Student: A loop phenylalanine on the target sits against two of the binder's helices. The target is an HTH LytTR-type domain-containing protein from a Bacteroidota bacterium, and its partner is a 93-residue minibinder.

Target: MTPQPNYFGNLAPKFNNSLRSSNFSDSRNPMGGLKNYVVLKSFKEGAVVIPYDRIVRIEAAKSYSMFYFADGQRFFSSHNLSYHTKQLDNRFFQRIHKSHIINLTQVKEVLNDKVKKVILQDGSLIEVSRRKASGFLRMFRLLSASLA

Starting binder: SILELVLEILELLFEYIMSKIYSELTKKEADEPPKGYKETIKELEEVGKKGDNKEKYKEIMLKFLGKQKDKLSKKDYEDGKKTIEKRLNEAFQ

Computed backbone of the complex, before any changes:
Amino acid sequence: MTPQPNYFGNLAPKFNNSLRSSNFSDSRNPMGGLKNYVVLKSFKEGAVVIPYDRIVRIEAAKSYSMFYFADGQRFFSSHNLSYHTKQLDNRFFQRIHKSHIINLTQVKEVLNDKVKKVILQDGSLIEVSRRKASGFLRMFRLLSASLA
Amino acid sequence: SILELVLEILELLFEYIMSKIYSELTKKEADEPPKGYKETIKELEEVGKKGDNKEKYKEIMLKFLGKQKDKLSKKDYEDGKKTIEKRLNEAFQ
Repeated sequence: MTPQPNYFGNLAPKFNNSLRSSNFSDSRNPMGGLKNYVVLKSFKEGAVVIPYDRIVRIEAAKSYSMFYFADGQRFFSSHNLSYHTKQLDNRFFQRIHKSHIINLTQVKEVLNDKVKKVILQDGSLIEVSRRKASGFLRMFRLLSASLA
Repeated sequence: SILELVLEILELLFEYIMSKIYSELTKKEADEPPKGYKETIKELEEVGKKGDNKEKYKEIMLKFLGKQKDKLSKKDYEDGKKTIEKRLNEAFQ
């Protein structure tokens, strides 16, 4: 059975509504040892803390967005990609195409054929638009260097 | 305000419905909100003008969910109904 969109189950910790955005993002992200996260609101589960390493990519779904998680689950958002570009930390997430934001930590391979493409950990093959290529490469190299 | 919370609940309900039916929609249908969404916003706003009334908000949201019933599984529809009540109870706390 394929996982249903917008269901998190036991994959993400529950989150207290009263302090969810400020406390988690600031206190836990100054070093590589703490996970960065986003809070996503779900009709059935409420506010759910989603660590960035669970998110592979976000794809345009017309004027809306679809998150794809590492475990194959999806999350439908009523917001467009521009909204999520601003919501997510651009050190890890880059909009590389009009239809895609990707998680740089989920890049498996960068292909340099006629058109630059990336292969992500979920096997997806995403084109990097010409206008986005230099910014993508700069951020990807910065992230890779931070592991040295 | 309570009306702002109620409108947020409606937006989450919209996302829930879309997450269940999106793959079955035509390209044109997928570009629009579910049937009755704009009307539902107006109905909720009218209730808010007269003073927040949880039972009227509930009736309006259940009517909106009901318009989607033919595209939802029985479980998803029943879960939607229970969750509407839960979220409204929380908003009125």

Tutor: That is target F43, which meets binder helices 1 and 4. Every structure and binding verdict here comes from computation, not experiment. Each trial is compared with the baseline, the best design so far.

Student: I'm tempted to drop E to W at position 15. Would I miss a better binder?

Tutor: No, predicted binding is about the same, so the baseline stays. In helix 1, E15 hydrogen-bonds to target S78, including its backbone. Tryptophan loses those bonds but, in a shifted pose, reaches target S21, N23, Y64 and F76, which may compensate.

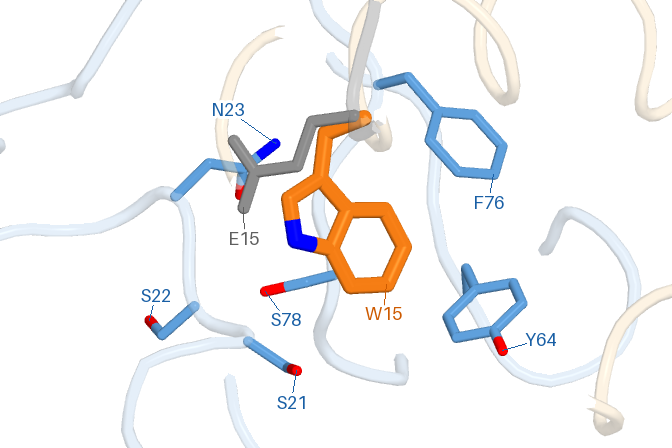
E to W at position 15 near target S21, N23, Y64, F76 and S78, with the old side chain gray, the new orange and target residues blue. These views use one predicted model apiece and draw its polar contacts as dashes; the discussion ignores those that don't recur across predictions.

Student: I only have budget for improvements. Does F to L at position 14 with Y to H at position 16 qualify?

Tutor: It doesn't; predicted binding falls sharply. F14 rests against target Y64 and S78, which leucine only grazes. H16 keeps tyrosine's contacts with target F43 and K44. That suggests position 14 is responsible, but neither mutation is isolated.

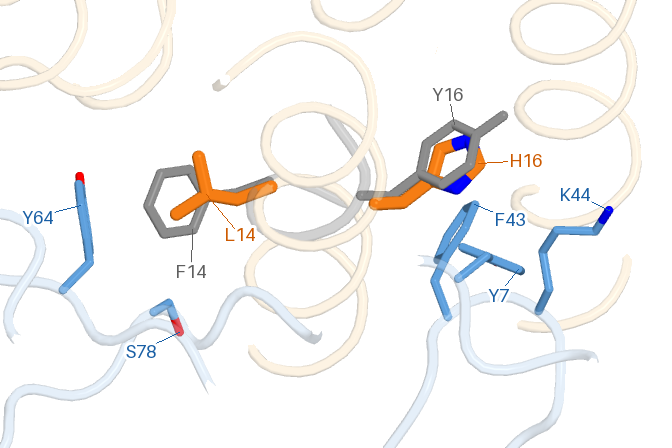
F to L at position 14 and Y to H at position 16, with target F43, K44, Y64 and S78.

Student: Rate F to H at position 14 with S to E at position 19.

Tutor: Harmful, by the prediction. Histidine loses target Y64 and scarcely reaches S78, while position 19, also in helix 1, trades target P5 and N6 for F76. Either mutation could contribute.

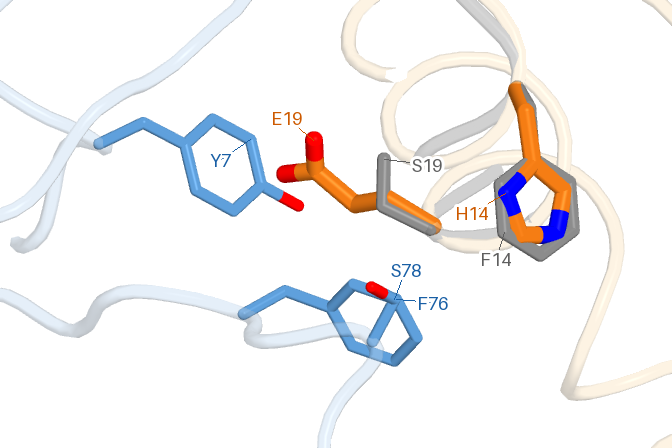
F to H at position 14 and S to E at position 19, with target Y7, F76 and S78.

Student: Is complex formation favoured or disfavoured by E to Y at position 15?

Tutor: Strongly disfavoured in the model. Tyrosine lies against target Y64 and S78 without glutamate's hydrogen bonds. The pose shifts, and binder E11 loses its bond to S78 too. Tryptophan also gives up these bonds, so perhaps tyrosine simply recovers less packing in exchange.

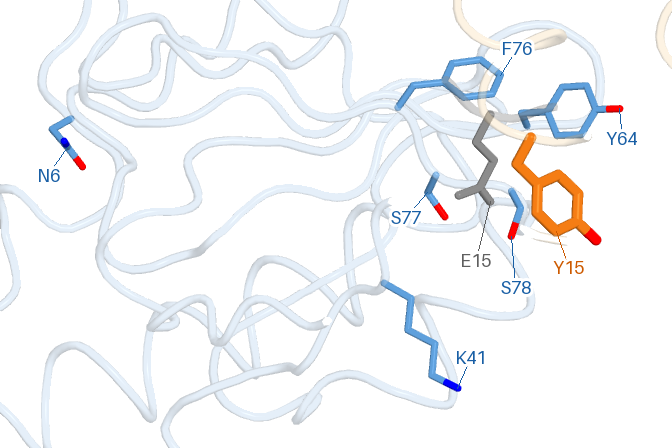
E to Y at position 15, with target Y64, F76, S77 and S78.

Student: Would R to Q at position 87 be considered affinity-maturing?

Tutor: No, computed affinity stays flat. From helix 4, arginine hydrogen-bonds to the backbone of target F43 and K44. Glutamine keeps the F43 bond, so the positive charge seems dispensable.

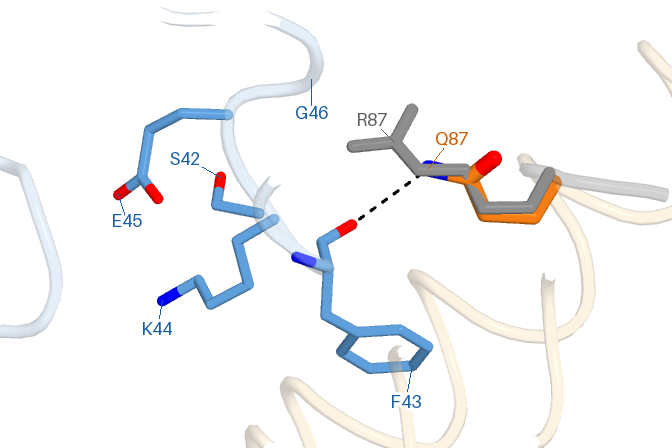
R to Q at position 87, with target S42, F43 and K44.

Student: With L to A at position 12 and F to T at position 14, is the binder stronger or weaker?

Tutor: Much weaker, as modelled. L12 touches target K41 and F43, whereas alanine retains only F43. The pose moves, T14 meets target F15 instead of Y64 and S78, and binder E15 loses its bond to the S78 backbone. Shrinking both side chains may unseat helix 1.

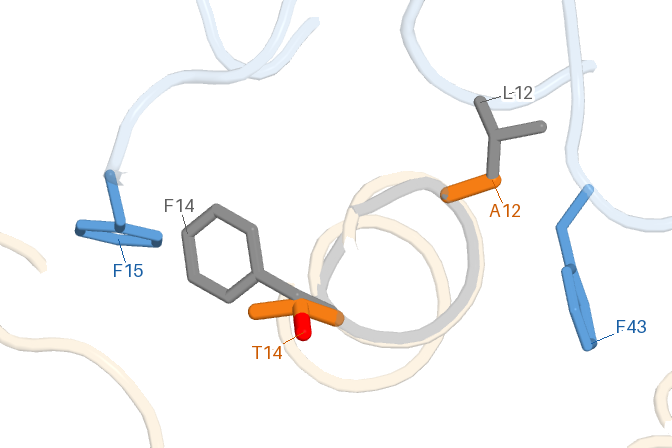
L to A at position 12 and F to T at position 14, with target F15 and F43.

Student: Would skipping Y to F at position 16 with S to T at position 19 mean missing a better binder?

Tutor: Yes, it is predicted to bind better, and both mutations enter the baseline. F16 covers target F43 and K44 as tyrosine does. Position 19 leaves target P5 and N6 and hydrogen-bonds to the backbone of F76, in a strand. Nearby, binder E11, F14 and Y22 gain packing against target S78, F76 and M66, respectively.

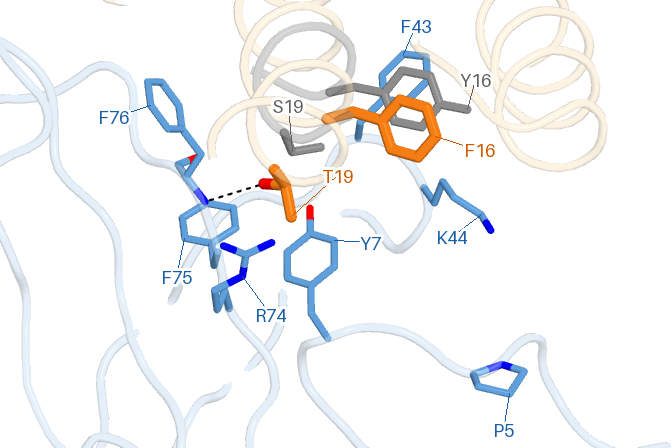
Y to F at position 16 and S to T at position 19, with target P5, F43, K44 and F76.

Student: Does reverting T to S at position 19 earn a place in my budget?

Tutor: It doesn't; expected binding drops steeply. Serine loses the backbone bond and only brushes target R74 and F76. With F16 unchanged, this isolates threonine's value. Both residues have a hydroxyl, so threonine's methyl may help orient it.

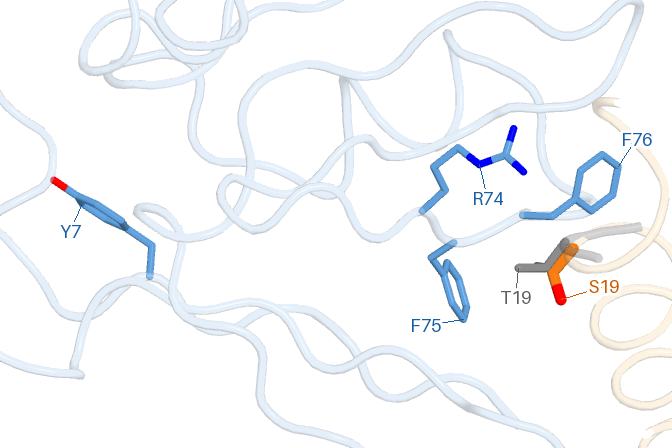
T to S at position 19, with target R74, F75 and F76.

Student: How would you rate P to D at position 34?

Tutor: Beneficial, by the prediction, and it joins the baseline. This helix 2 proline has no consistent target contact. Aspartate nestles against target K62 and Y64 and hydrogen-bonds to Y64, plausibly extending the interface, although binder F14 loses touch with target S78.

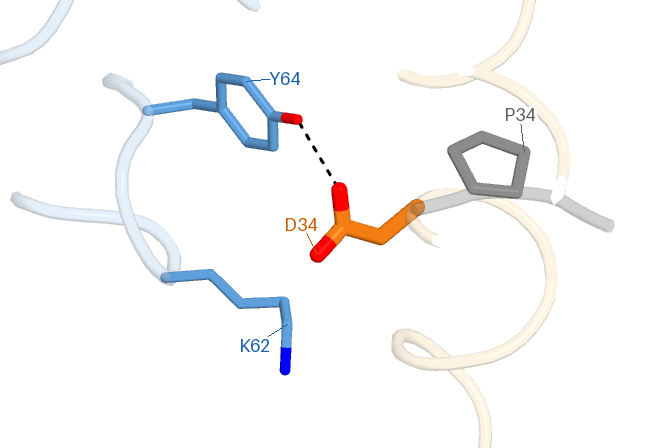
P to D at position 34, with target K62 and Y64.

Student: Do E to Q at position 11 and D to E at position 34 together favour or disfavour the complex?

Tutor: Neither; modelled binding hardly changes, so E11 and D34 stay. Q11 loses packing but still hydrogen-bonds to target S78. E34 keeps the bond to target Y64 and swaps packing against K62 for a salt bridge.

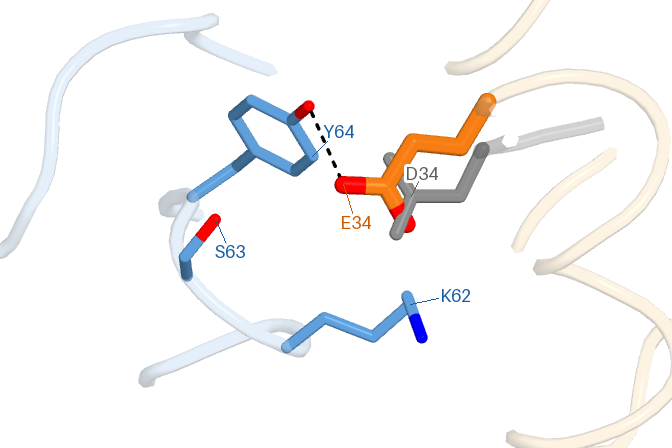
D to E at position 34, with target K62, S63 and Y64.

Student: Would E to R at position 15 with K to E at position 20 mature affinity?

Tutor: No, predicted affinity erodes badly. Arginine stretches along target F75 to S78 but lacks glutamate's hydrogen bonds. Position 20 stays peripheral, skimming target P5 before and R74 after. The lost bonds may matter, but the two charge reversals aren't separated.

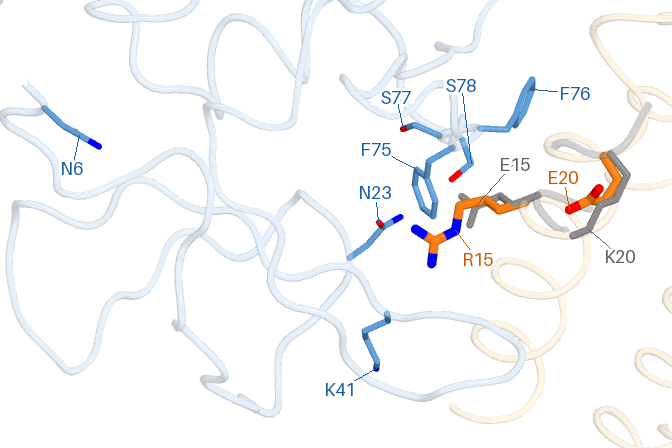
E to R at position 15 and K to E at position 20, with target F75, F76, S77 and S78.

Student: Does Y to L at position 22 make a stronger or weaker binder?

Tutor: Weaker, in the model. This helix 1 tyrosine spans target A61, M66 and F76. Leucine misses A61, and binder S23 loses its hydrogen bond to target R74. The ring's reach probably helps.

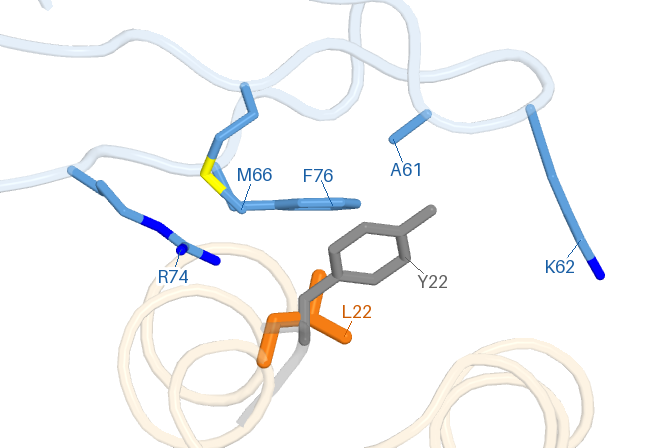
Y to L at position 22, with target A61, M66, R74 and F76.

Student: Suppose I drop A to E at position 30. Am I missing an improvement?

Tutor: No, expected binding is similar. In helix 2, alanine hardly reaches target K62, while glutamate forms a salt bridge with it. Binder D34 loses its own K62 contact, however, so the lysine may just be changing partners.

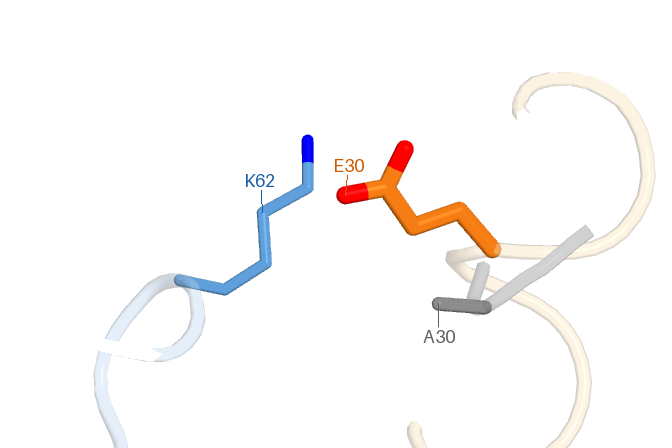
A to E at position 30, with target K62.

Student: Does F to V at position 14 qualify for my budget?

Tutor: It doesn't; computed binding is far worse. The baseline's F14 lies against target Y64 and F76, while valine makes no lasting contact. This lone mutation supports the inference that the site needs a large hydrophobic ring.

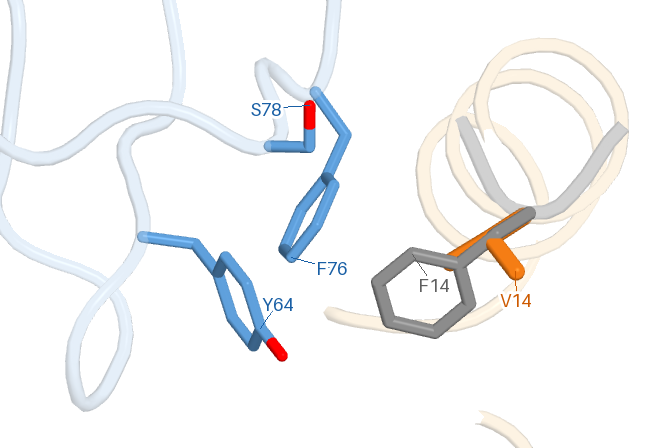
F to V at position 14, with target Y64, F76 and S78.

Student: Rate I to F at position 84.

Tutor: Most likely neutral for predicted binding, so I84 stays. From helix 4, phenylalanine presses against target F43, which the baseline's isoleucine only skims. Other contacts come and go, and they don't explain why the added packing brings no gain.

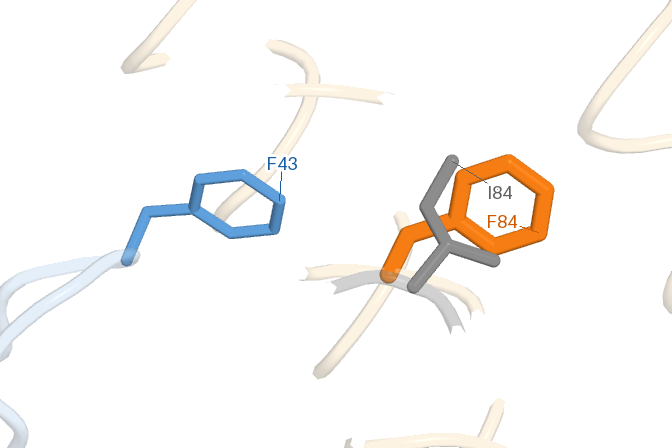
I to F at position 84, with target F43.

Student: Which design comes out best overall?

Tutor: The one carrying Y to F at position 16, S to T at position 19 and P to D at position 34. It is predicted to bind far better than the start, with a confidently modelled interface.

Final binder: SILELVLEILELLFEFIMTKIYSELTKKEADEPDKGYKETIKELEEVGKKGDNKEKYKEIMLKFLGKQKDKLSKKDYEDGKKTIEKRLNEAFQ

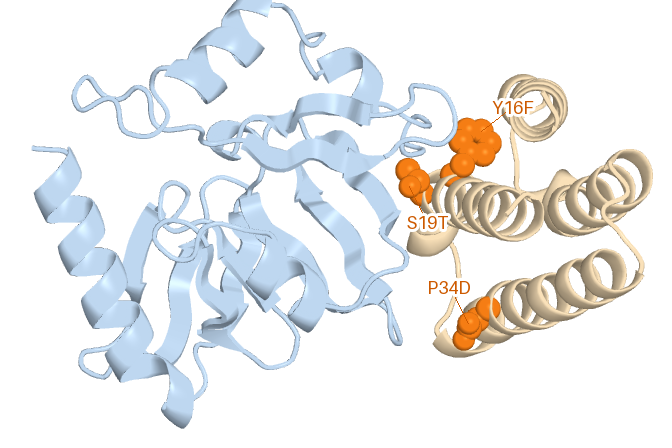
The final complex, with the target pale blue, the binder pale orange and the mutated side chains F16, T19 and D34 as orange spheres.

Student: So what does this target want from a binder?

Tutor: The predictions favour helix 1 lying across target Y64, F76 and S78, with phenylalanine at 14, threonine at 19 bonding to the strand's backbone, and tyrosine at 22. Glutamate at 15 supplies hydrogen bonds, though tryptophan does about as well. An acidic residue at 34 engages target K62 and Y64, while binder L12 and an aromatic ring at 16 cover target F43.

They argue against smaller side chains at 14, serine at 19, leucine at 22, and tyrosine or possibly arginine at 15. Extra contacts with target K62 or F43, both already engaged, bring no predicted gain.